Mutating a minibinder against an Anaerolineales sigma factor

The target is an RNA polymerase sigma factor from an Anaerolineales bacterium, possibly just one domain of it.

Target sequence: MHSQVFQRAENGDSQAQAELFRQHYPVTYRLAYSLLHHHEDAEEVAQDALAYALTNLAQYNPLRGAFTTWLYTITVSRCRNKRRRRQLAEVPLFGWLMGETKAPGAPDNPQEALLEQAETRAALHAAIRQLPQKQQEAIILRYFHELNYAEIGAIVGCSAQTAQSRVWLGQKRLSGLLSASDLMWVANSKEAR

Starting binder: SSSDSEDGLTDEQKARIMANAKRRFLKAIAELRRLGASEEEARIQAAPIGLLFAVLYQKEALQ

A model of the two together, with the target as the first chain:
Amino acid sequence: MHSQVFQRAENGDSQAQAELFRQHYPVTYRLAYSLLHHHEDAEEVAQDALAYALTNLAQYNPLRGAFTTWLYTITVSRCRNKRRRRQLAEVPLFGWLMGETKAPGAPDNPQEALLEQAETRAALHAAIRQLPQKQQEAIILRYFHELNYAEIGAIVGCSAQTAQSRVWLGQKRLSGLLSASDLMWVANSKEAR
Amino acid sequence: SSSDSEDGLTDEQKARIMANAKRRFLKAIAELRRLGASEEEARIQAAPIGLLFAVLYQKEALQ
């Protein structure tokens, strides 16, 4: 932690606050977007979370954890409020697209064609949204943000054991929504050998 | 990632996205194996993590 900038910001120095905002906005937006997958909502949450953190900086205790962990706690809480007000339509083609196996002679790069389809993005997002919110959070914090289970628990307000269970159950449920044949395109191809 | 019909991924960007998705998939396999899954179960259950990075979180590969 850069104590000089944090001390100046805590004392109300607007340039120090602007510097911390600029330094931390990318990671805060990245977290909000990973949870919301909606640009305008993620920008709003990131701005609100940082504004709250910087105006309440005296509440941050560096002996209890990193500033980014504390900022994550605020950000996740605000993301939860956004999700309660929003409902996404499902896209019916998702399972078909994700399980596509091409006959010989099909287009050259079927996996890469998948990368550009807006329908595929919407369908995968809809599948994730079918998980309980707390399982979605745990999966994203574990695999996207690479946090350990104790860190996840501190952020979302549960034990490390509960965070681990949420990741396990969420992955199992998500794989069931996508079916085994839909998932084989990413599986190890050590079949045969 | 909100881009629709227009496109814009180069061949190099696509290769980066797929490489990152594979890396994330392998990490998820390792985690599921630590939690008790067999290799086959881990591959099936980890595949959604790879898909997240191939489809929803492409920016993580492109910086």

All structures and mutation effects here are inferred from computer predictions, not measured.

Trial 1. The binder gets leucine in place of Pro48 and isoleucine in place of Leu51, both in its second helix. Pro48 sits against target Leu174, Ser175, Leu178 and Leu183, and Leu51 against target Leu124, Trp185 and Val186. The variant is expected to be a much weaker binder than the starting design, which remains the incumbent. No reliable binding arrangement emerges. Both mutations keep a greasy side chain, so this surface probably cares about shape too.

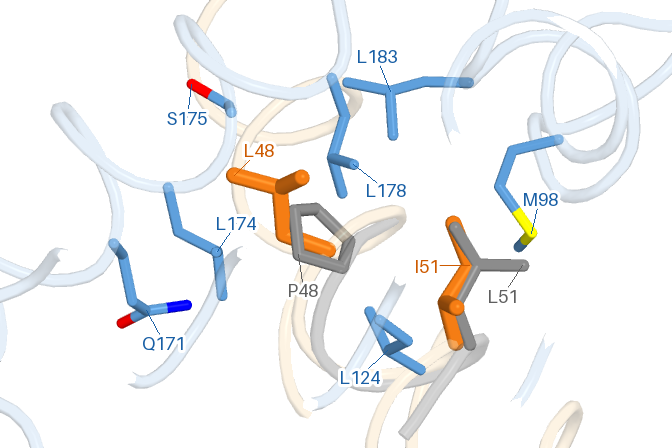
Leucine in place of Pro48 and isoleucine in place of Leu51, overlaid on the earlier pose near target Leu124, Leu174 and Leu178, with old side chains gray, new ones orange and target residues blue. Only one of the repeated predictions is pictured each time, with dashes for its possible hydrogen bonds; the text goes by what most predictions agree on, which may be fewer bonds.

Trial 2. Leucine goes in place of Ile49, which rests on target Tyr143 from the second helix, and tyrosine in place of Lys59, which grazes target His39 from the third. A much weaker binder is expected, and the incumbent stays. Again the complex cannot be placed with confidence, leaving no contacts to show which mutation is responsible.

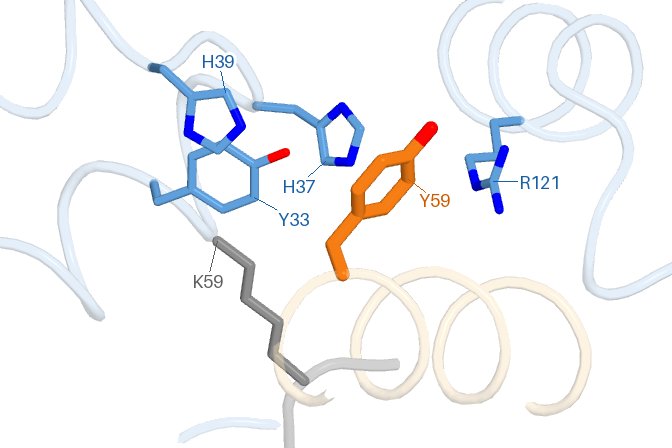
Tyrosine in place of Lys59, overlaid on the earlier pose near target Tyr33, His37 and His39.

Trial 3. This variant has glutamine in place of Ile44, a second-helix residue that only brushes target Ser175 and Leu183, and arginine in place of Lys59, which brushes target His39. It is expected to bind about as well as the incumbent and is not kept. Gln44 still skims Ser175, while Arg59 finds no steady partner. The binder shifts, and its Lys14 leaves target Glu112, Leu115 and Glu116, suggesting that those contacts are dispensable.

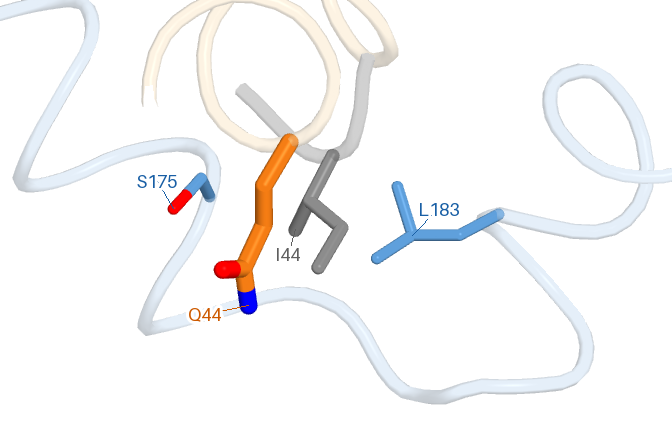
Glutamine in place of Ile44, with target Ser175 and Leu183.

Trial 4. The mutations are tryptophan in place of Ser1, at the binder's unengaged N terminus, and asparagine in place of Leu32, which lies against target Trp168 and Gln171 from the first helix. The result is expected to be a stronger binder and becomes the incumbent. Asn32 keeps the Trp168 contact and hydrogen bonds to Gln171, which leucine's side chain cannot do. Binder Glu41 also reaches Trp168, and binder Gln45 bonds to the backbone of target Lys172. Trp1 has no lasting contact, so the amide is the likelier explanation, though it is not tested alone.

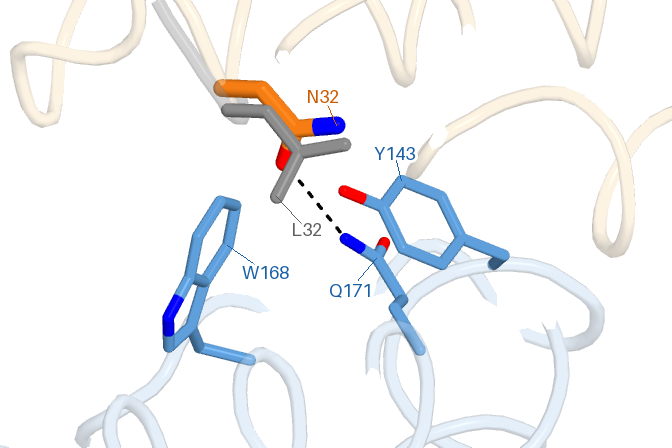
Asparagine in place of Leu32, with target Tyr143, Trp168 and Gln171.

Trial 5. In the second helix, histidine goes in place of Phe53, which packs against target Tyr143 and Phe144, and methionine in place of Leu56, which touches target His37. This is expected to be a far weaker binder, so it is dropped. His53 bonds to the Tyr143 backbone but leaves Phe144, and Met56 moves to target Leu124, His125 and Ile128. Binder Arg24 loses its hydrogen bonds to the Tyr143 and Phe144 backbone, and binder Lys27 its salt bridge to target Glu146. A polar ring may fit this aromatic patch poorly.

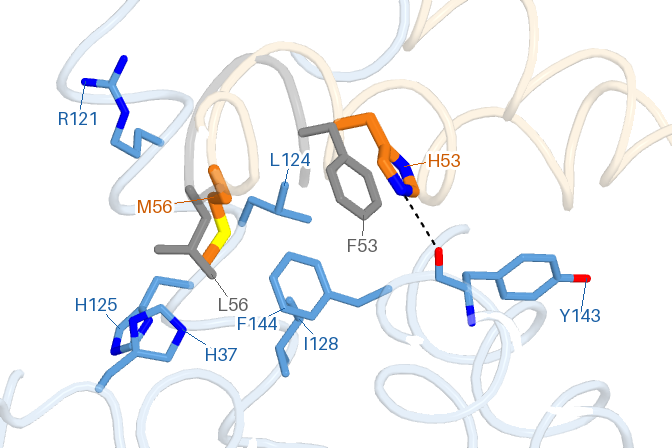
Histidine in place of Phe53 and methionine in place of Leu56, with target His37, Leu124, Tyr143 and Phe144.

Trial 6. Here the binder has threonine in place of Lys14, a first-helix residue now without a steady partner, and tyrosine in place of Phe53, which contacts target Tyr143 and Phe144. It is expected to be a weaker binder, and the incumbent holds. Thr14 stays unengaged. Like histidine, Tyr53 bonds to the Tyr143 backbone and gives up Phe144; the pose shifts, and the same bonds from binder Arg24 and Lys27 disappear. A hydrogen bond from position 53 seems a poor trade for that network.

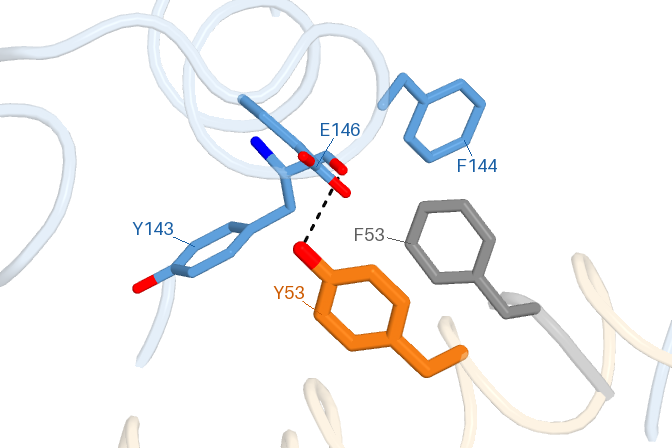
Tyrosine in place of Phe53, with target Tyr143, Phe144 and Glu146.

Trial 7. Glutamine goes in place of Ile44, whose backbone now bonds to target Ser175, and valine in place of Ile49, which touches target Tyr143 and Gln171. The prediction is a much weaker binder, which is discarded. Gln44 merely brushes Ser175. Val49 keeps both partners, but binder Arg24, Lys27 and Gln45 lose bonds to target Phe144, Glu146 and Lys172, respectively. Since Gln44 is tolerated in trial 3, albeit in another background, suspicion falls on valine filling its space less well.

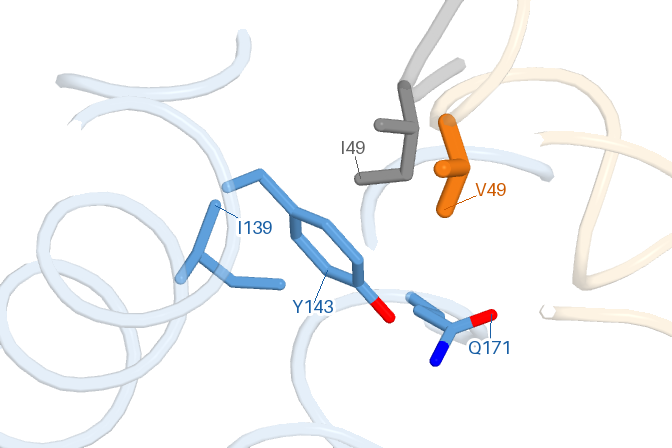
Valine in place of Ile49, with target Ile139, Tyr143 and Gln171.

Trial 8. The binder takes phenylalanine in place of Arg24, in the first helix, and glutamate in place of Gln45, in the second. Arg24 bonds to the backbone of target Tyr143 and Phe144, despite the like charge of target Arg30 nearby. Gln45 lies against target Trp168 and Lys172 and bonds to the latter's backbone. A far weaker binder is expected, and neither mutation is kept. Phe24 packs against target Tyr143 and Glu146, while Glu45 bonds to target Gln171 and Ser175. Neither new side chain can donate a hydrogen bond to a backbone carbonyl, which may explain the loss.

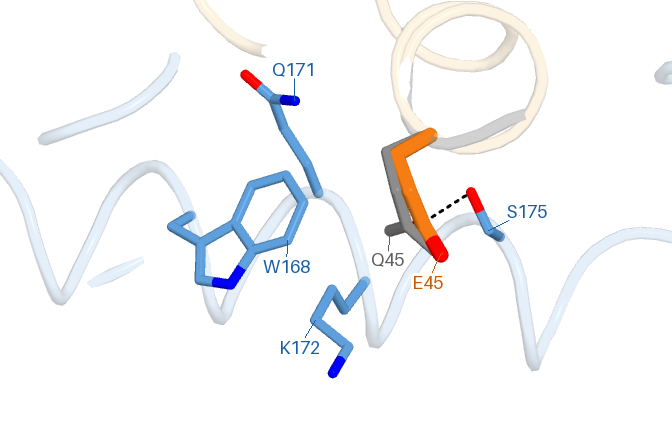
Glutamate in place of Gln45, with target Trp168, Gln171, Lys172 and Ser175.

Trial 9. Serine goes in place of Lys27, the first-helix partner of target Glu146, and threonine in place of Val55, which meets target Thr120, Arg121 and Leu124 from the second helix. Predicted binding is essentially unchanged, and the incumbent stays. Ser27 only grazes target Tyr143, and Thr55 retains just Arg121. Apparently the Lys27 salt bridge is not essential, so its loss probably does not explain the earlier declines by itself.

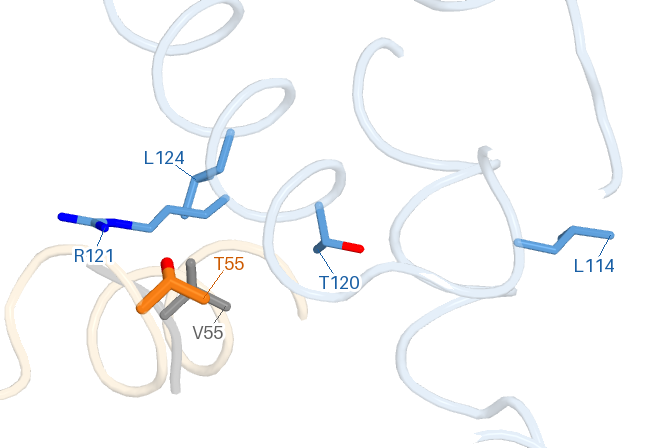
Threonine in place of Val55, with target Thr120, Arg121 and Leu124.

Trial 10. This one has tyrosine in place of Phe25, which touches target Val186 from the first helix, and asparagine in place of Tyr57. That loop residue packs against target Ser34, His37 and Phe144 and bonds to the Ser34 backbone. The variant is expected to be a much weaker binder and is set aside. The pose shifts, Tyr25 moves to target Ala187, and Asn57 keeps only Phe144. Asparagine is probably too small to span the tyrosine's site, although the hydroxyl added at 25 could also matter.

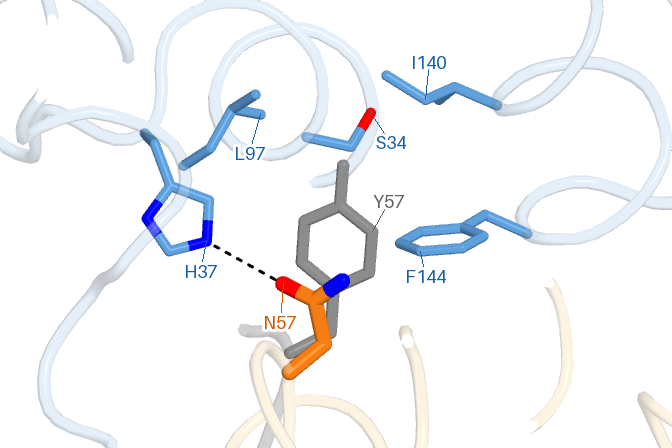
Asparagine in place of Tyr57, with target Ser34, His37 and Phe144.

Trial 11. The mutation is lysine in place of Ile44, whose backbone bonds to target Ser175. A stronger binder is expected, and it takes over as the incumbent. Lys44 hardly touches Ser175, and binder Glu41 leaves target Trp168, so the contacts do not explain the gain. Lysine may simply suit a largely exposed helix position.

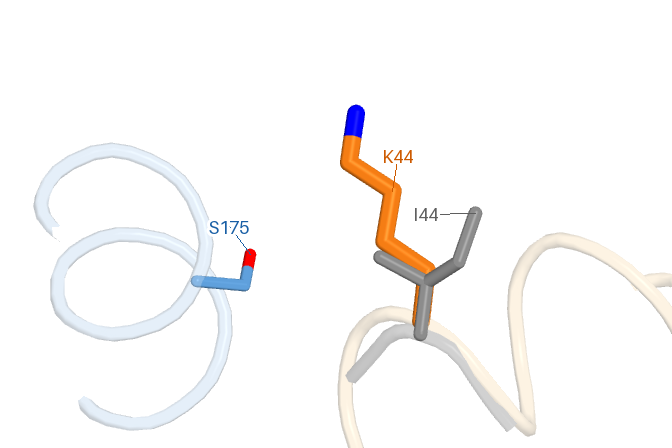
Lysine in place of Ile44, with target Ser175.

Trial 12. Leucine goes in place of Asn32, which contacts target Trp168 and bonds to Gln171, and phenylalanine in place of Tyr57, which contacts target His37 and Phe144 and bonds to the Ser34 backbone. Together they are expected to make a weaker binder, and the incumbent stands. Leu32 barely reaches its partners. Phe57 packs against target His37, Ile140 and Phe144 but loses Ser34. Both mutations remove hydrogen bonding groups; the result fits a preference for Asn32 without proving it.

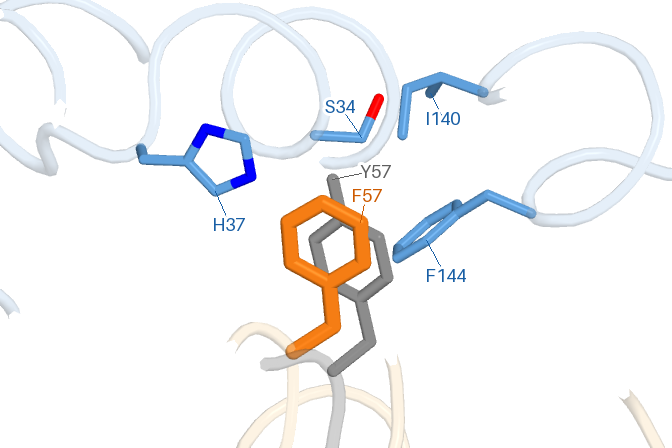
Phenylalanine in place of Tyr57, with target Ser34, His37, Ile140 and Phe144.

Trial 13. The binder gets asparagine in place of Leu51, now against target Leu124, Asp182 and Trp185, and valine in place of Tyr57, against target Ser34, His37 and Phe144. It is expected to be a far weaker binder and is not retained. In a shifted pose, Asn51 bonds to the backbone of target Asp182 and Val186 but leaves Leu124, and Val57 has no steady contact. The new hydrogen bonds apparently cannot make up for the lost packing.

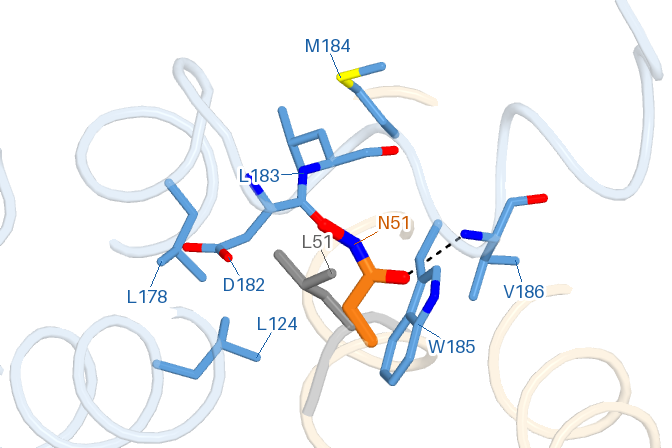
Asparagine in place of Leu51, with target Leu124, Asp182, Trp185 and Val186.

Trial 14. Aspartate goes in place of Glu31, a first-helix residue that pairs with target Arg142 and bonds to Tyr149. Lysine goes in place of Ala54, which skims target Leu115 from the second helix. The variant is expected to be a stronger binder and is the new incumbent. Asp31 keeps the salt bridge and the Tyr149 bond and adds a bond to target Tyr143, while Lys54 lies against target Trp185. Binder Arg24 gains a salt bridge to target Glu146, although binder Tyr57 loses its bond to target Ser34. The shorter acid may draw the helix closer, and lysine's long chain suits a tryptophan ring; either could account for the gain.

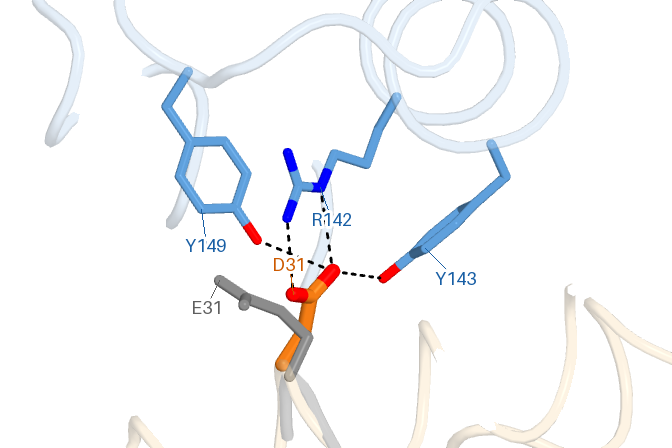
Aspartate in place of Glu31, with target Arg142, Tyr143 and Tyr149.

Trial 15. The mutation is leucine in place of Ala47, which touches target Val186 from the second helix. Expected binding stays about the same, so the incumbent is kept. Leu47 reaches target Ala187 instead, while binder Met18 and Phe25 lose target Trp185 and Val186, respectively. The extra bulk seems only to exchange contacts.

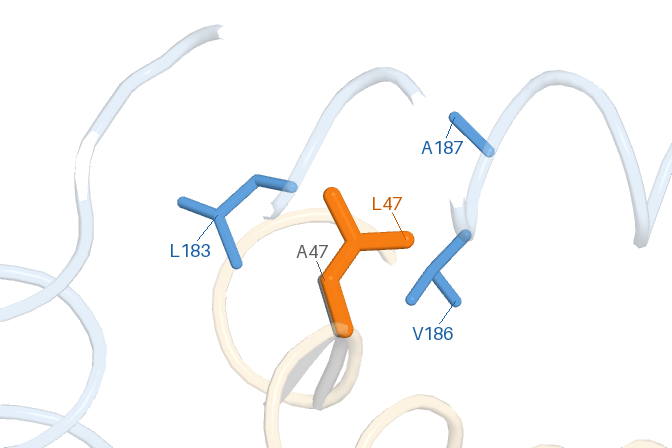
Leucine in place of Ala47, with target Leu183, Val186 and Ala187.

Trial 16. Valine goes in place of Ala28, which faces target Tyr143 from the first helix, and phenylalanine in place of Leu51, against target Leu124, Asp182 and Trp185. A much weaker binder is expected, and the pair is dropped. Val28 still meets Tyr143, and Phe51 touches target Thr120, Leu124 and Trp185. However, the pose shifts, separating binder Arg23 from target Glu146 and binder Arg24 from the target's Phe144 backbone. Either larger side chain could be crowding the interface.

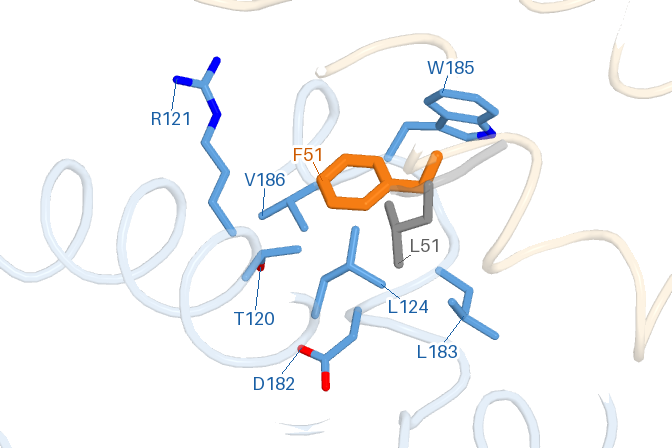
Phenylalanine in place of Leu51, with target Thr120, Leu124, Asp182 and Trp185.

Trial 17. This variant carries aspartate in place of Phe25, which touches target Val186, and serine in place of Glu60, a third-helix residue that pairs with target Arg30 and rests on Phe144. It is expected to be a far weaker binder, leaving the incumbent unchanged. No dependable pose is found. Putting a charge at a greasy contact and removing a salt bridge are both plausible causes.

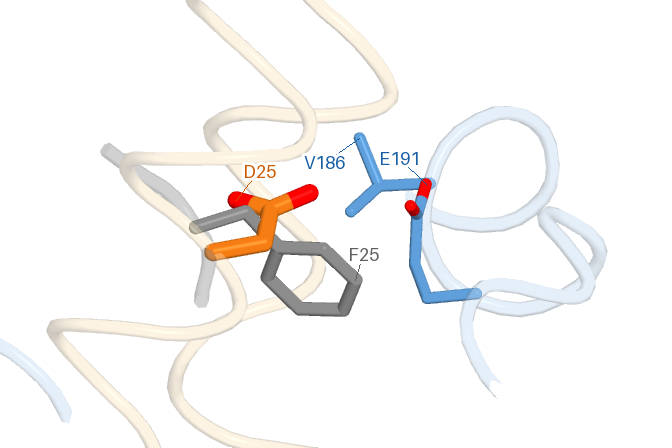
Aspartate in place of Phe25, overlaid on the earlier pose near target Val186 and Glu191.

Trial 18. Phenylalanine goes in place of both Asn32, which contacts target Trp168 and bonds to Gln171, and Leu51, against target Leu124, Asp182 and Trp185. The expectation is a much weaker binder, and the incumbent stays. Both rings keep the old neighbours, but the Gln171 hydrogen bond is gone and binder Lys27 leaves target Tyr143. Every replacement of Leu51 accompanies a large predicted decline, suggesting a close fit for leucine, though each comes with a second mutation.

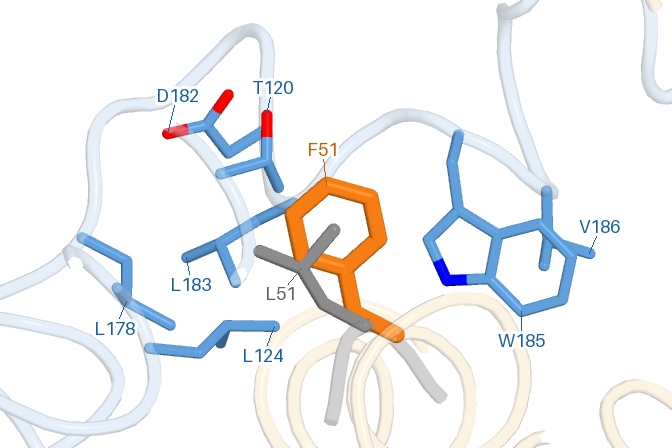
Phenylalanine in place of Leu51, with target Leu124, Asp182 and Trp185.

The best design overall comes from trial 14 and carries Trp1, Asp31, Asn32, Lys44 and Lys54. It is expected to be a much stronger binder than the starting design, and its interface is predicted with confidence.

Final binder: WSSDSEDGLTDEQKARIMANAKRRFLKAIADNRRLGASEEEARKQAAPIGLLFKVLYQKEALQ

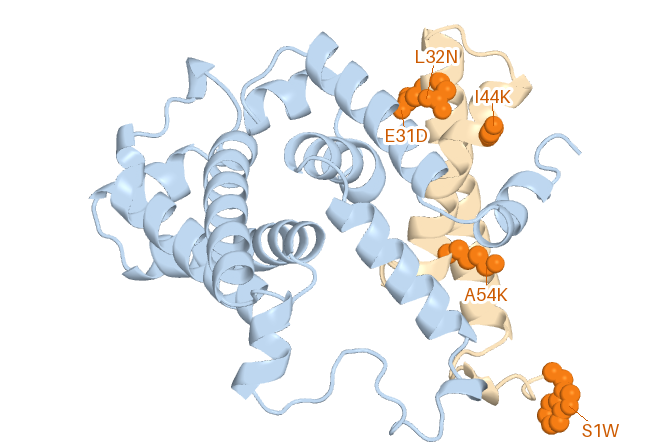
The whole final complex, with the target pale blue, the binder pale orange and side chains that differ from the start as orange spheres.

For this target, the predictions favor a closely fitted hydrophobic second helix. Binder Pro48 sits by target Leu174 and Leu178, Leu51 and Leu52 by target Leu124, Ile49 by target Tyr143, and Phe53 across target Tyr143 and Phe144. On the flanks, they favor binder Phe25 against target Val186 and Tyr57 against target His37 and Phe144.

Around that core, they favor well-placed polar groups: binder Arg24 for the target's Tyr143 and Phe144 backbone, a short acid at 31 for target Arg142, a small amide at 32 for target Gln171, and Glu60 for target Arg30. Lysine suits binder position 44 and appears to suit 54, while 27, 47 and 55 show some tolerance.

The changes to avoid are reshaping binder positions 48, 49 and 51, putting a polar ring at 53, shrinking 57 and removing the hydrogen bond donors at 24 and 45. These warnings all rest on paired mutations, so they are less certain for any single position.